The target is RNA polymerase sigma factor YlaC from Clostridium, possibly a single domain of it: MKEFDELYKLYSEGIYKYLVYLTGNLSVAEELLQETFFQAFKNISKFKGESKISTWLYGIARNTYLKNYNREKKYNLCHIDELNNHISFEEPLDSNYEKKETLREIFCEINKLDFEYKQVVLLRISGDLSFKDIGEILGKSENWARVTFHRTKIKLRKEMEL

The starting minibinder is: PSSSLFRRFLDRPYPFPSNPPDISGREVIRRLFPLLTKARDGGFTDEDFEEFLALAAKVKSPKLAKKIFILFKEYYERRRR

Predicted complex (target, then binder):
Amino acid sequence: MKEFDELYKLYSEGIYKYLVYLTGNLSVAEELLQETFFQAFKNISKFKGESKISTWLYGIARNTYLKNYNREKKYNLCHIDELNNHISFEEPLDSNYEKKETLREIFCEINKLDFEYKQVVLLRISGDLSFKDIGEILGKSENWARVTFHRTKIKLRKEMEL
Amino acid sequence: PSSSLFRRFLDRPYPFPSNPPDISGREVIRRLFPLLTKARDGGFTDEDFEEFLALAAKVKSPKLAKKIFILFKEYYERRRR
Repeated sequence: MKEFDELYKLYSEGIYKYLVYLTGNLSVAEELLQETFFQAFKNISKFKGESKISTWLYGIARNTYLKNYNREKKYNLCHIDELNNHISFEEPLDSNYEKKETLREIFCEINKLDFEYKQVVLLRISGDLSFKDIGEILGKSENWARVTFHRTKIKLRKEMEL
Repeated sequence: PSSSLFRRFLDRPYPFPSNPPDISGREVIRRLFPLLTKARDGGFTDEDFEEFLALAAKVKSPKLAKKIFILFKEYYERRRR
């Protein structure tokens, strides 16, 4: 078996970012990350290889979020500003300040999306998942994920005048 | 026979973390799973158990810490001496 430590090294950062974006809370995201990899450890022997291991891990992360965190705790714009400050603290600030402000604005608009559209975007940007992978995680087709991402991108550009 | 440390662990409730961890919770999880693998597959020493307890005490969620202890106990009890 590929060492579980390698899976953690390869995927924990992407999954952590995904969970941070979902919860808007660094502490909660860390708890969900720990739970995610514990569930992965328990169930890795049942992994059939019908999907990529990354797809399987993100599926566990999404399920862990849905079971353990009330997604109706949505952040409004004031709460999004607090979250962006926490995220900004973890990101380098020097040459990327303009990208940071744009990212904050994108995150605010993403947070306003219906959950299904939000999931497509967050999965796409967190771990470089293919649209096939995203479809598998969400119980949708590859084409659905591709079309949904494209439509959401257009909507975000309109809201941000990009 | 199991060591007195293992016996005391099995007979007591596992500790509830009262202090914040010195290391990140992400690093705690990375270090715990090799130890759980040894508990499952063999070669788990008293020194490994001390490290396991120290790391488990740093798990952010008390519910998760309990799940980890339960899994460890299950592996230990399933293995015969």

Every structure and binding outcome here is computed, and none has been measured.

Is the p.Leu36Asn variant predicted to bind worse than the starting design, our first incumbent? Leu36, in the binder's second helix, packs against target Phe41.

Result: Yes, far worse, so the swap is dropped. The model cannot place this variant reliably, but a polar amide is probably a poor substitute for leucine against an aromatic ring.

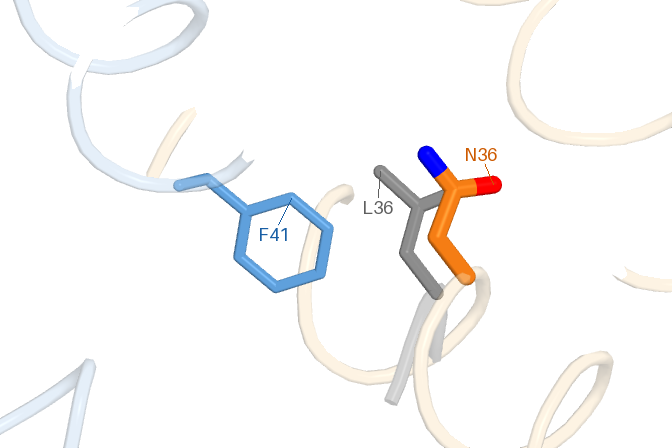
The p.Leu36Asn swap beside target Phe41, with the old side chain gray, the new one orange and target residues blue. Only one of the repeated predictions is pictured each time, with dashes for its possible hydrogen bonds; only those that persist from model to model count as bonds in the text.

True or false: p.Phe33Tyr + p.Lys60Tyr + p.Leu71Arg would boost predicted affinity. Binder Phe33 sits among target Phe4, Phe37, Phe38 and Phe41. Loop residue Lys60 hydrogen-bonds to target Ser27 and touches Glu31, while Leu71, in the binder's fourth helix, contacts target Phe38, Phe41 and Lys42.

Result: False; predicted affinity drops sharply, and the incumbent stays. No convincing complex emerges. A charge at binder position 71, facing two rings and a lysine, is a plausible culprit, though the three swaps cannot be separated.

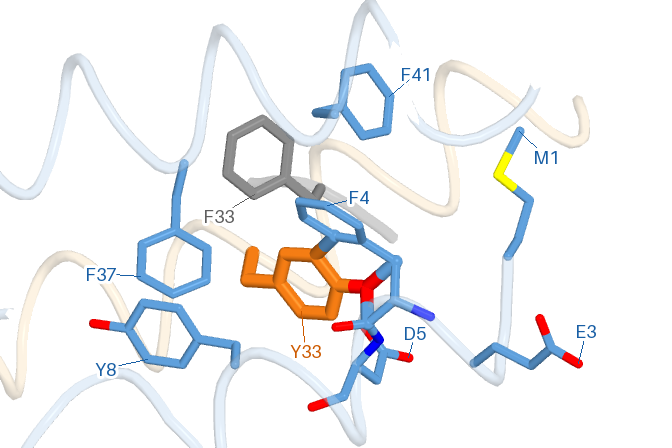
The p.Phe33Tyr swap, with target residues including Phe4, Tyr8, Phe37 and Phe41.

Is p.Val59Ala + p.Lys67Leu + p.Leu71Arg likely to hurt the interaction? Binder Val59 grazes target Gln34, Lys67 forms a salt bridge with target Glu35 and leans on Phe38, and Leu71 covers target Phe38 and Phe41.

Result: Yes, it likely hurts a great deal, and nothing carries forward. The pose is uncertain. Arginine at 71 is again a suspect, and leucine at 67 cannot make the salt bridge.

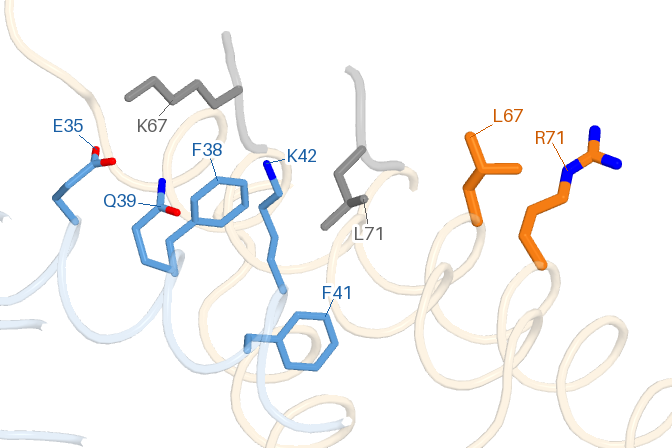
The p.Leu71Arg and p.Lys67Leu swaps laid onto the earlier design's pose, near target Glu35, Phe38, Phe41 and Lys42.

Is p.Lys60Pro + p.Leu64Lys + p.Leu71Asn worse at binding in the model? Binder Lys60 meets target Ser27 and Glu31, Leu64 rests on target Gln34, Glu35 and Phe38, and Leu71 also touches that phenylalanine.

Result: Yes, worse, so the incumbent holds. With no dependable pose, one inference is that making both leucines polar strips hydrophobic cover from target Phe38. The proline may also contribute.

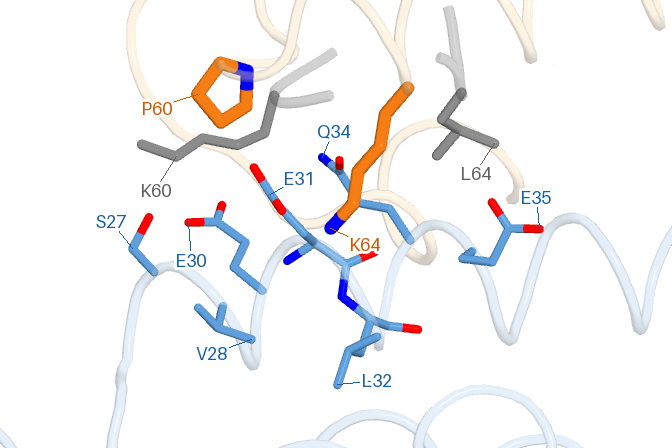
The p.Leu64Lys and p.Lys60Pro swaps laid onto the earlier design's pose, near target Ser27, Glu31, Gln34 and Glu35.

True or false: p.Lys60Tyr + p.Ser61Asn would raise computed affinity. In this binder loop, Lys60 hydrogen-bonds to target Ser27, and Ser61 skims target Glu31 and Gln34.

Result: False; computed affinity goes down, and both swaps are discarded. The placement is too uncertain to read contacts, but losing a positive charge near target Glu31 could matter.

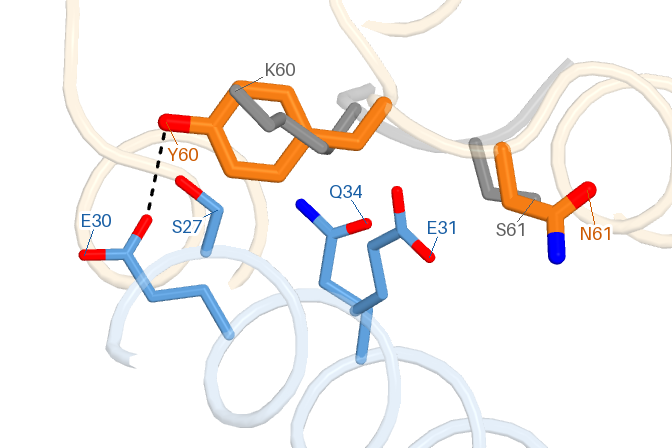
The p.Lys60Tyr and p.Ser61Asn swaps near target Ser27, Glu30, Glu31 and Gln34.

Could p.Lys67Arg hurt the interaction? Binder Lys67 pairs with target Glu35 and lies against Phe38.

Result: No, predicted binding stays about the same, and lysine remains. Arginine preserves both contacts while bringing its charge near target Lys42. Either long, positive side chain seems to serve.

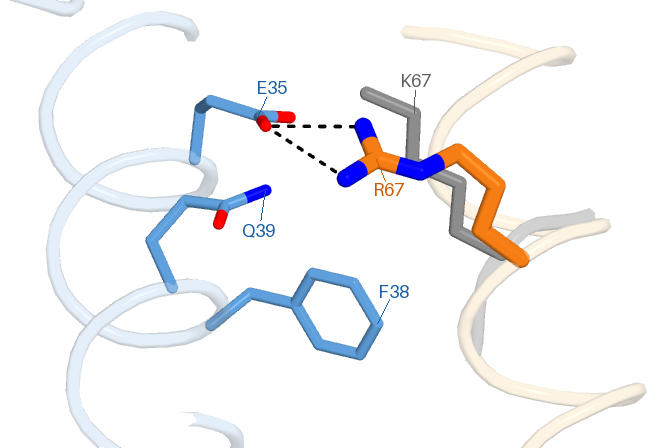
The p.Lys67Arg swap with target Glu35, Phe38 and Gln39.

Is p.Val59Arg + p.Leu64Trp expected to bind worse than the incumbent? Binder Val59 only brushes target Gln34, whereas Leu64 fits against target Gln34, Glu35 and Phe38.

Result: Yes, worse, and neither swap is kept. The model settles on no clear arrangement. Rigid tryptophan may be too bulky here, although the arginine could equally be responsible.

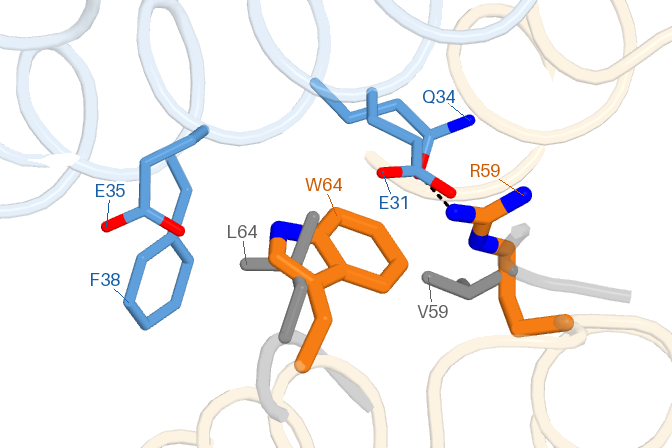
The p.Leu64Trp and p.Val59Arg swaps near target Glu31, Gln34, Glu35 and Phe38.

True or false: p.Arg26Ala + p.Glu27Ala + p.Arg40Lys would strengthen modelled binding. In the binder's second helix, Arg26 contacts target Tyr16 and Leu33 and makes a backbone hydrogen bond with Tyr8. Binder Glu27 grazes target Tyr8, and Arg40 grazes target Met1 and Phe41.

Result: False; modelled affinity stays roughly level, so the incumbent stands. Binder Ala26 keeps only the backbone bond, Ala27 still brushes target Tyr8, and Lys40 finds no consistent partner. The pose moves, bringing binder Leu5 onto target Phe89 and Thr102, and binder Phe6 onto target Leu156. These gains may offset the losses.

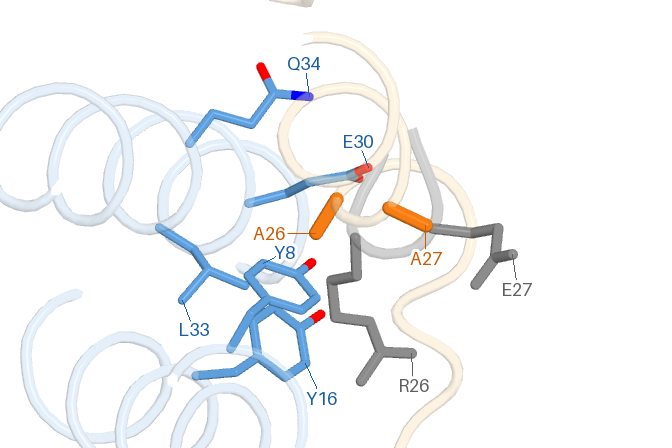
The p.Arg26Ala and p.Glu27Ala swaps near target Tyr8, Tyr16, Glu30 and Leu33.

Is p.Ile29Tyr + p.Phe49Ile + p.Leu64Met likely to harm the interaction? Binder Ile29 touches target Gln34, Phe49 in the third helix has no regular partner on the target, and Leu64 meets target Gln34, Glu35 and Phe38.

Result: No, it should help, and this variant becomes the incumbent. Binder Tyr29 reaches target Tyr8 as well as Gln34, Met64 retains target Glu35 and Phe38, and Ile49 stays out of contact. Binder Gly25 loses its backbone bond to target Gln34. The added aromatic contact may explain the gain, but no swap is tested alone.

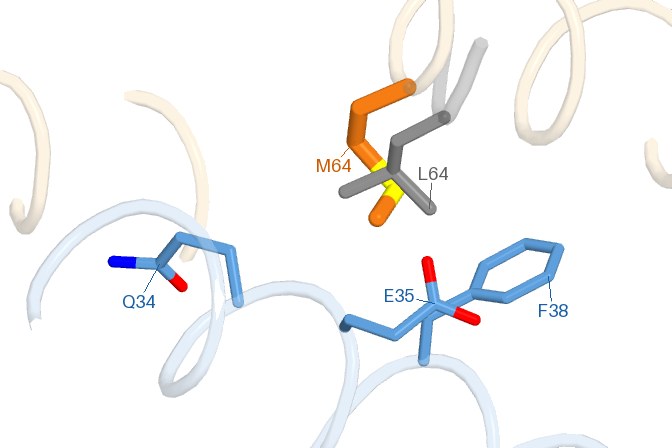
The p.Leu64Met swap with target Gln34, Glu35 and Phe38.

Is p.Phe33Tyr, on its own, predicted to bind worse than the new incumbent? Binder Phe33 now nestles among target Phe4, Tyr8, Phe37, Phe38 and Phe41.

Result: No, it's better, and the swap is adopted. Tyrosine keeps the ring contacts except Phe38 and hydrogen-bonds to the target backbone at Phe37 and Phe38, so its hydroxyl probably anchors a ring that already fits. Binder Arg26 and Arg30 gain salt bridges to target Glu30 and Asp5, respectively, and Met64 reaches target Gln34. This swap's poor showing in the second trial presumably reflects its companions or the earlier background.

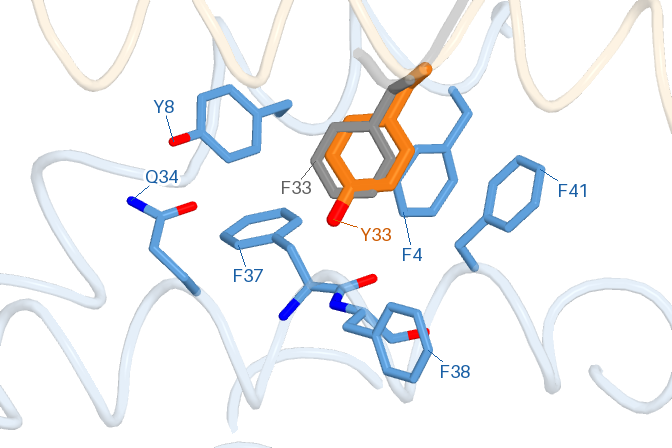
The p.Phe33Tyr swap among target Phe4, Tyr8, Phe37, Phe38 and Phe41.

True or false: p.Arg40Leu would boost computed affinity. Binder Arg40 now lies against target Phe41.

Result: False; computed affinity falls, so arginine stays. Leucine makes no lasting contact, and the pose shifts. It may be too short to reach the ring, which arginine can meet with its long chain and flat, charged tip.

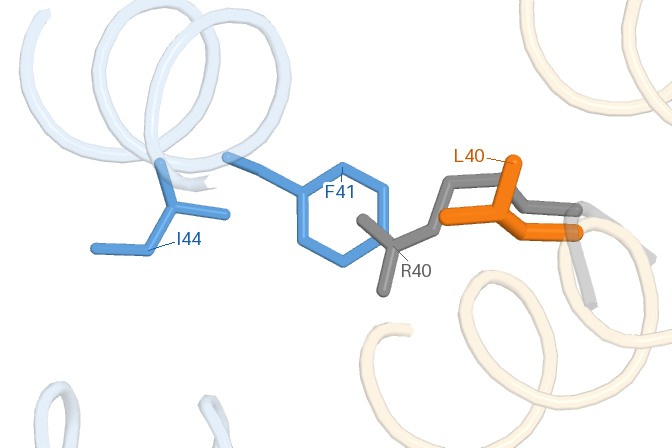
The p.Arg40Leu swap near target Phe41 and Ile44.

Might p.Tyr29Leu + p.Thr37Tyr hurt the interaction? Binder Tyr29 spans target Tyr8 and Gln34, while Thr37 sits just within reach of target Phe41.

Result: Yes, the predicted damage is large, and the incumbent remains. No trustworthy pose is found. Leucine may give up the contact with target Tyr8, and a big ring at binder position 37 may crowd the interface.

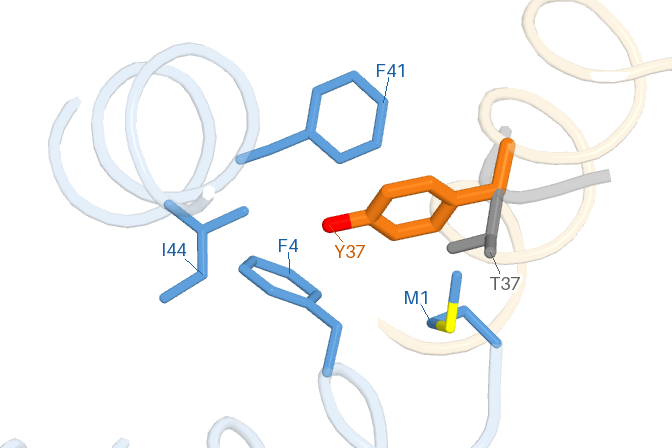
The p.Thr37Tyr swap near target Met1, Phe4, Phe41 and Ile44.

Is p.Pro34Lys + p.Thr45Ser worse at binding in the model? Binder Pro34, within the second helix, touches target Asp5, and loop residue Thr45 has no stable contact with the target.

Result: No, it's better, and both swaps carry forward. Binder Lys34 still touches target Asp5, without a salt bridge, and Ser45 remains clear of the target. The pose adjusts, and binder Leu5 gains target Phe89, Lys99 and Thr102. Replacing proline may relax the helix, and lysine suits an acidic neighbor, but the local contacts don't settle the cause.

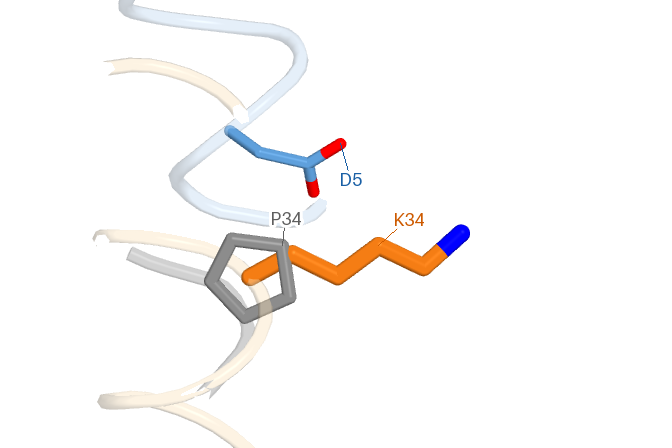
The p.Pro34Lys swap beside target Asp5.

True or false: p.Asn19Val + p.Arg26Lys + p.Ile68Ala would improve predicted affinity. Binder Asn19 skims target Glu13 and Ser88. Binder Arg26 rests on target Tyr8 and Leu33 and forms a salt bridge with Glu30, while Ile68 presses on target Phe38.

Result: False; predicted affinity declines, and the swaps are dropped. Binder Val19 loses touch, Lys26 only grazes target Tyr8, Lys9 and Ser12, and Ala68 scarcely reaches target Phe38. As the pose shifts, binder Leu5 loses target Phe89 and Leu103, and binder Phe6 loses target Leu162. The missing salt bridge and thinner packing could both contribute.

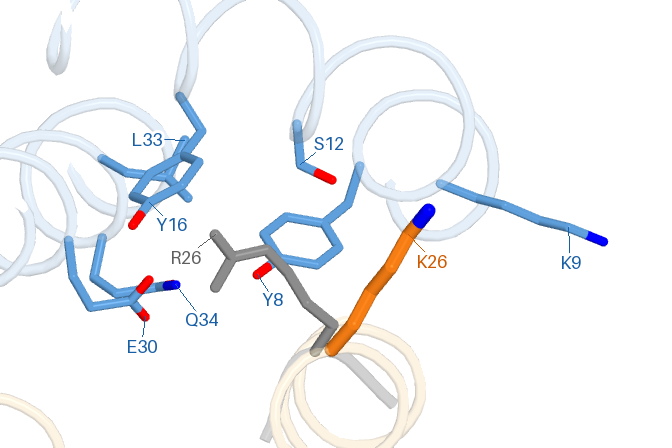
The p.Arg26Lys swap near target Tyr8, Lys9, Ser12, Glu30 and Leu33.

Is p.Arg26Glu likely to hurt the interaction? Binder Arg26 pairs with target Glu30 and lies along Tyr8 and Leu33.

Result: Yes, it likely hurts, and arginine is retained. Glutamate cannot pair with target Glu30 and merely brushes Tyr8, Lys9 and Ser12. Binder Phe6, Tyr14 and Arg30 also lose target Leu162, Asp128 and Tyr8, respectively. Arginine's charge and reach seem to matter in this pose; alanine was tolerated earlier, alongside other swaps, in a design without that salt bridge.

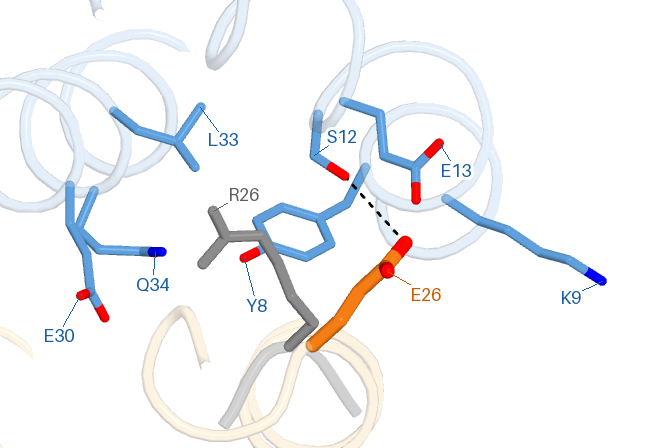
The p.Arg26Glu swap near target Tyr8, Lys9, Ser12, Glu30 and Leu33.

The best design carries p.Ile29Tyr + p.Phe33Tyr + p.Pro34Lys + p.Thr45Ser + p.Phe49Ile + p.Leu64Met and is predicted to bind far better than the start, with a confidently modelled interface: PSSSLFRRFLDRPYPFPSNPPDISGREVYRRLYKLLTKARDGGFSDEDIEEFLALAAKVKSPKMAKKIFILFKEYYERRRR

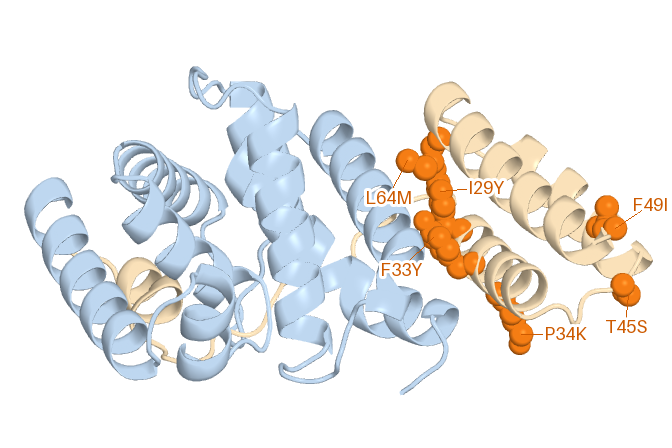
The whole final complex, with the target pale blue, the binder pale orange and side chains that differ from the start as orange spheres.

The predictions favor a binder that covers the target's aromatic patch of Phe4, Tyr8, Phe37, Phe38 and Phe41. That means tyrosine at binder position 33 for packing and backbone hydrogen bonding, probably another at 29, and nonpolar side chains such as Leu36, Met64, Ile68 and Leu71. Around the edge, they favor long, positive binder residues: Arg26 for target Glu30, Arg30 for target Asp5, Arg40 against target Phe41, and lysine or arginine at 67 for target Glu35.

In the final model, binder Leu5, Phe6 and Phe9 cover a second hydrophobic surface, including target Phe89, Leu103, Ile106 and Leu156. Nearby, binder Arg8, Asp11 and Arg12 form salt bridges, though none of these positions was varied.

The predictions argue against asparagine at binder position 36, glutamate at 26 and leucine at 40. More tentatively, since these came only in combinations, they disfavor polar residues at 71, lysine or tryptophan at 64, a large ring at 37, and replacing Lys60.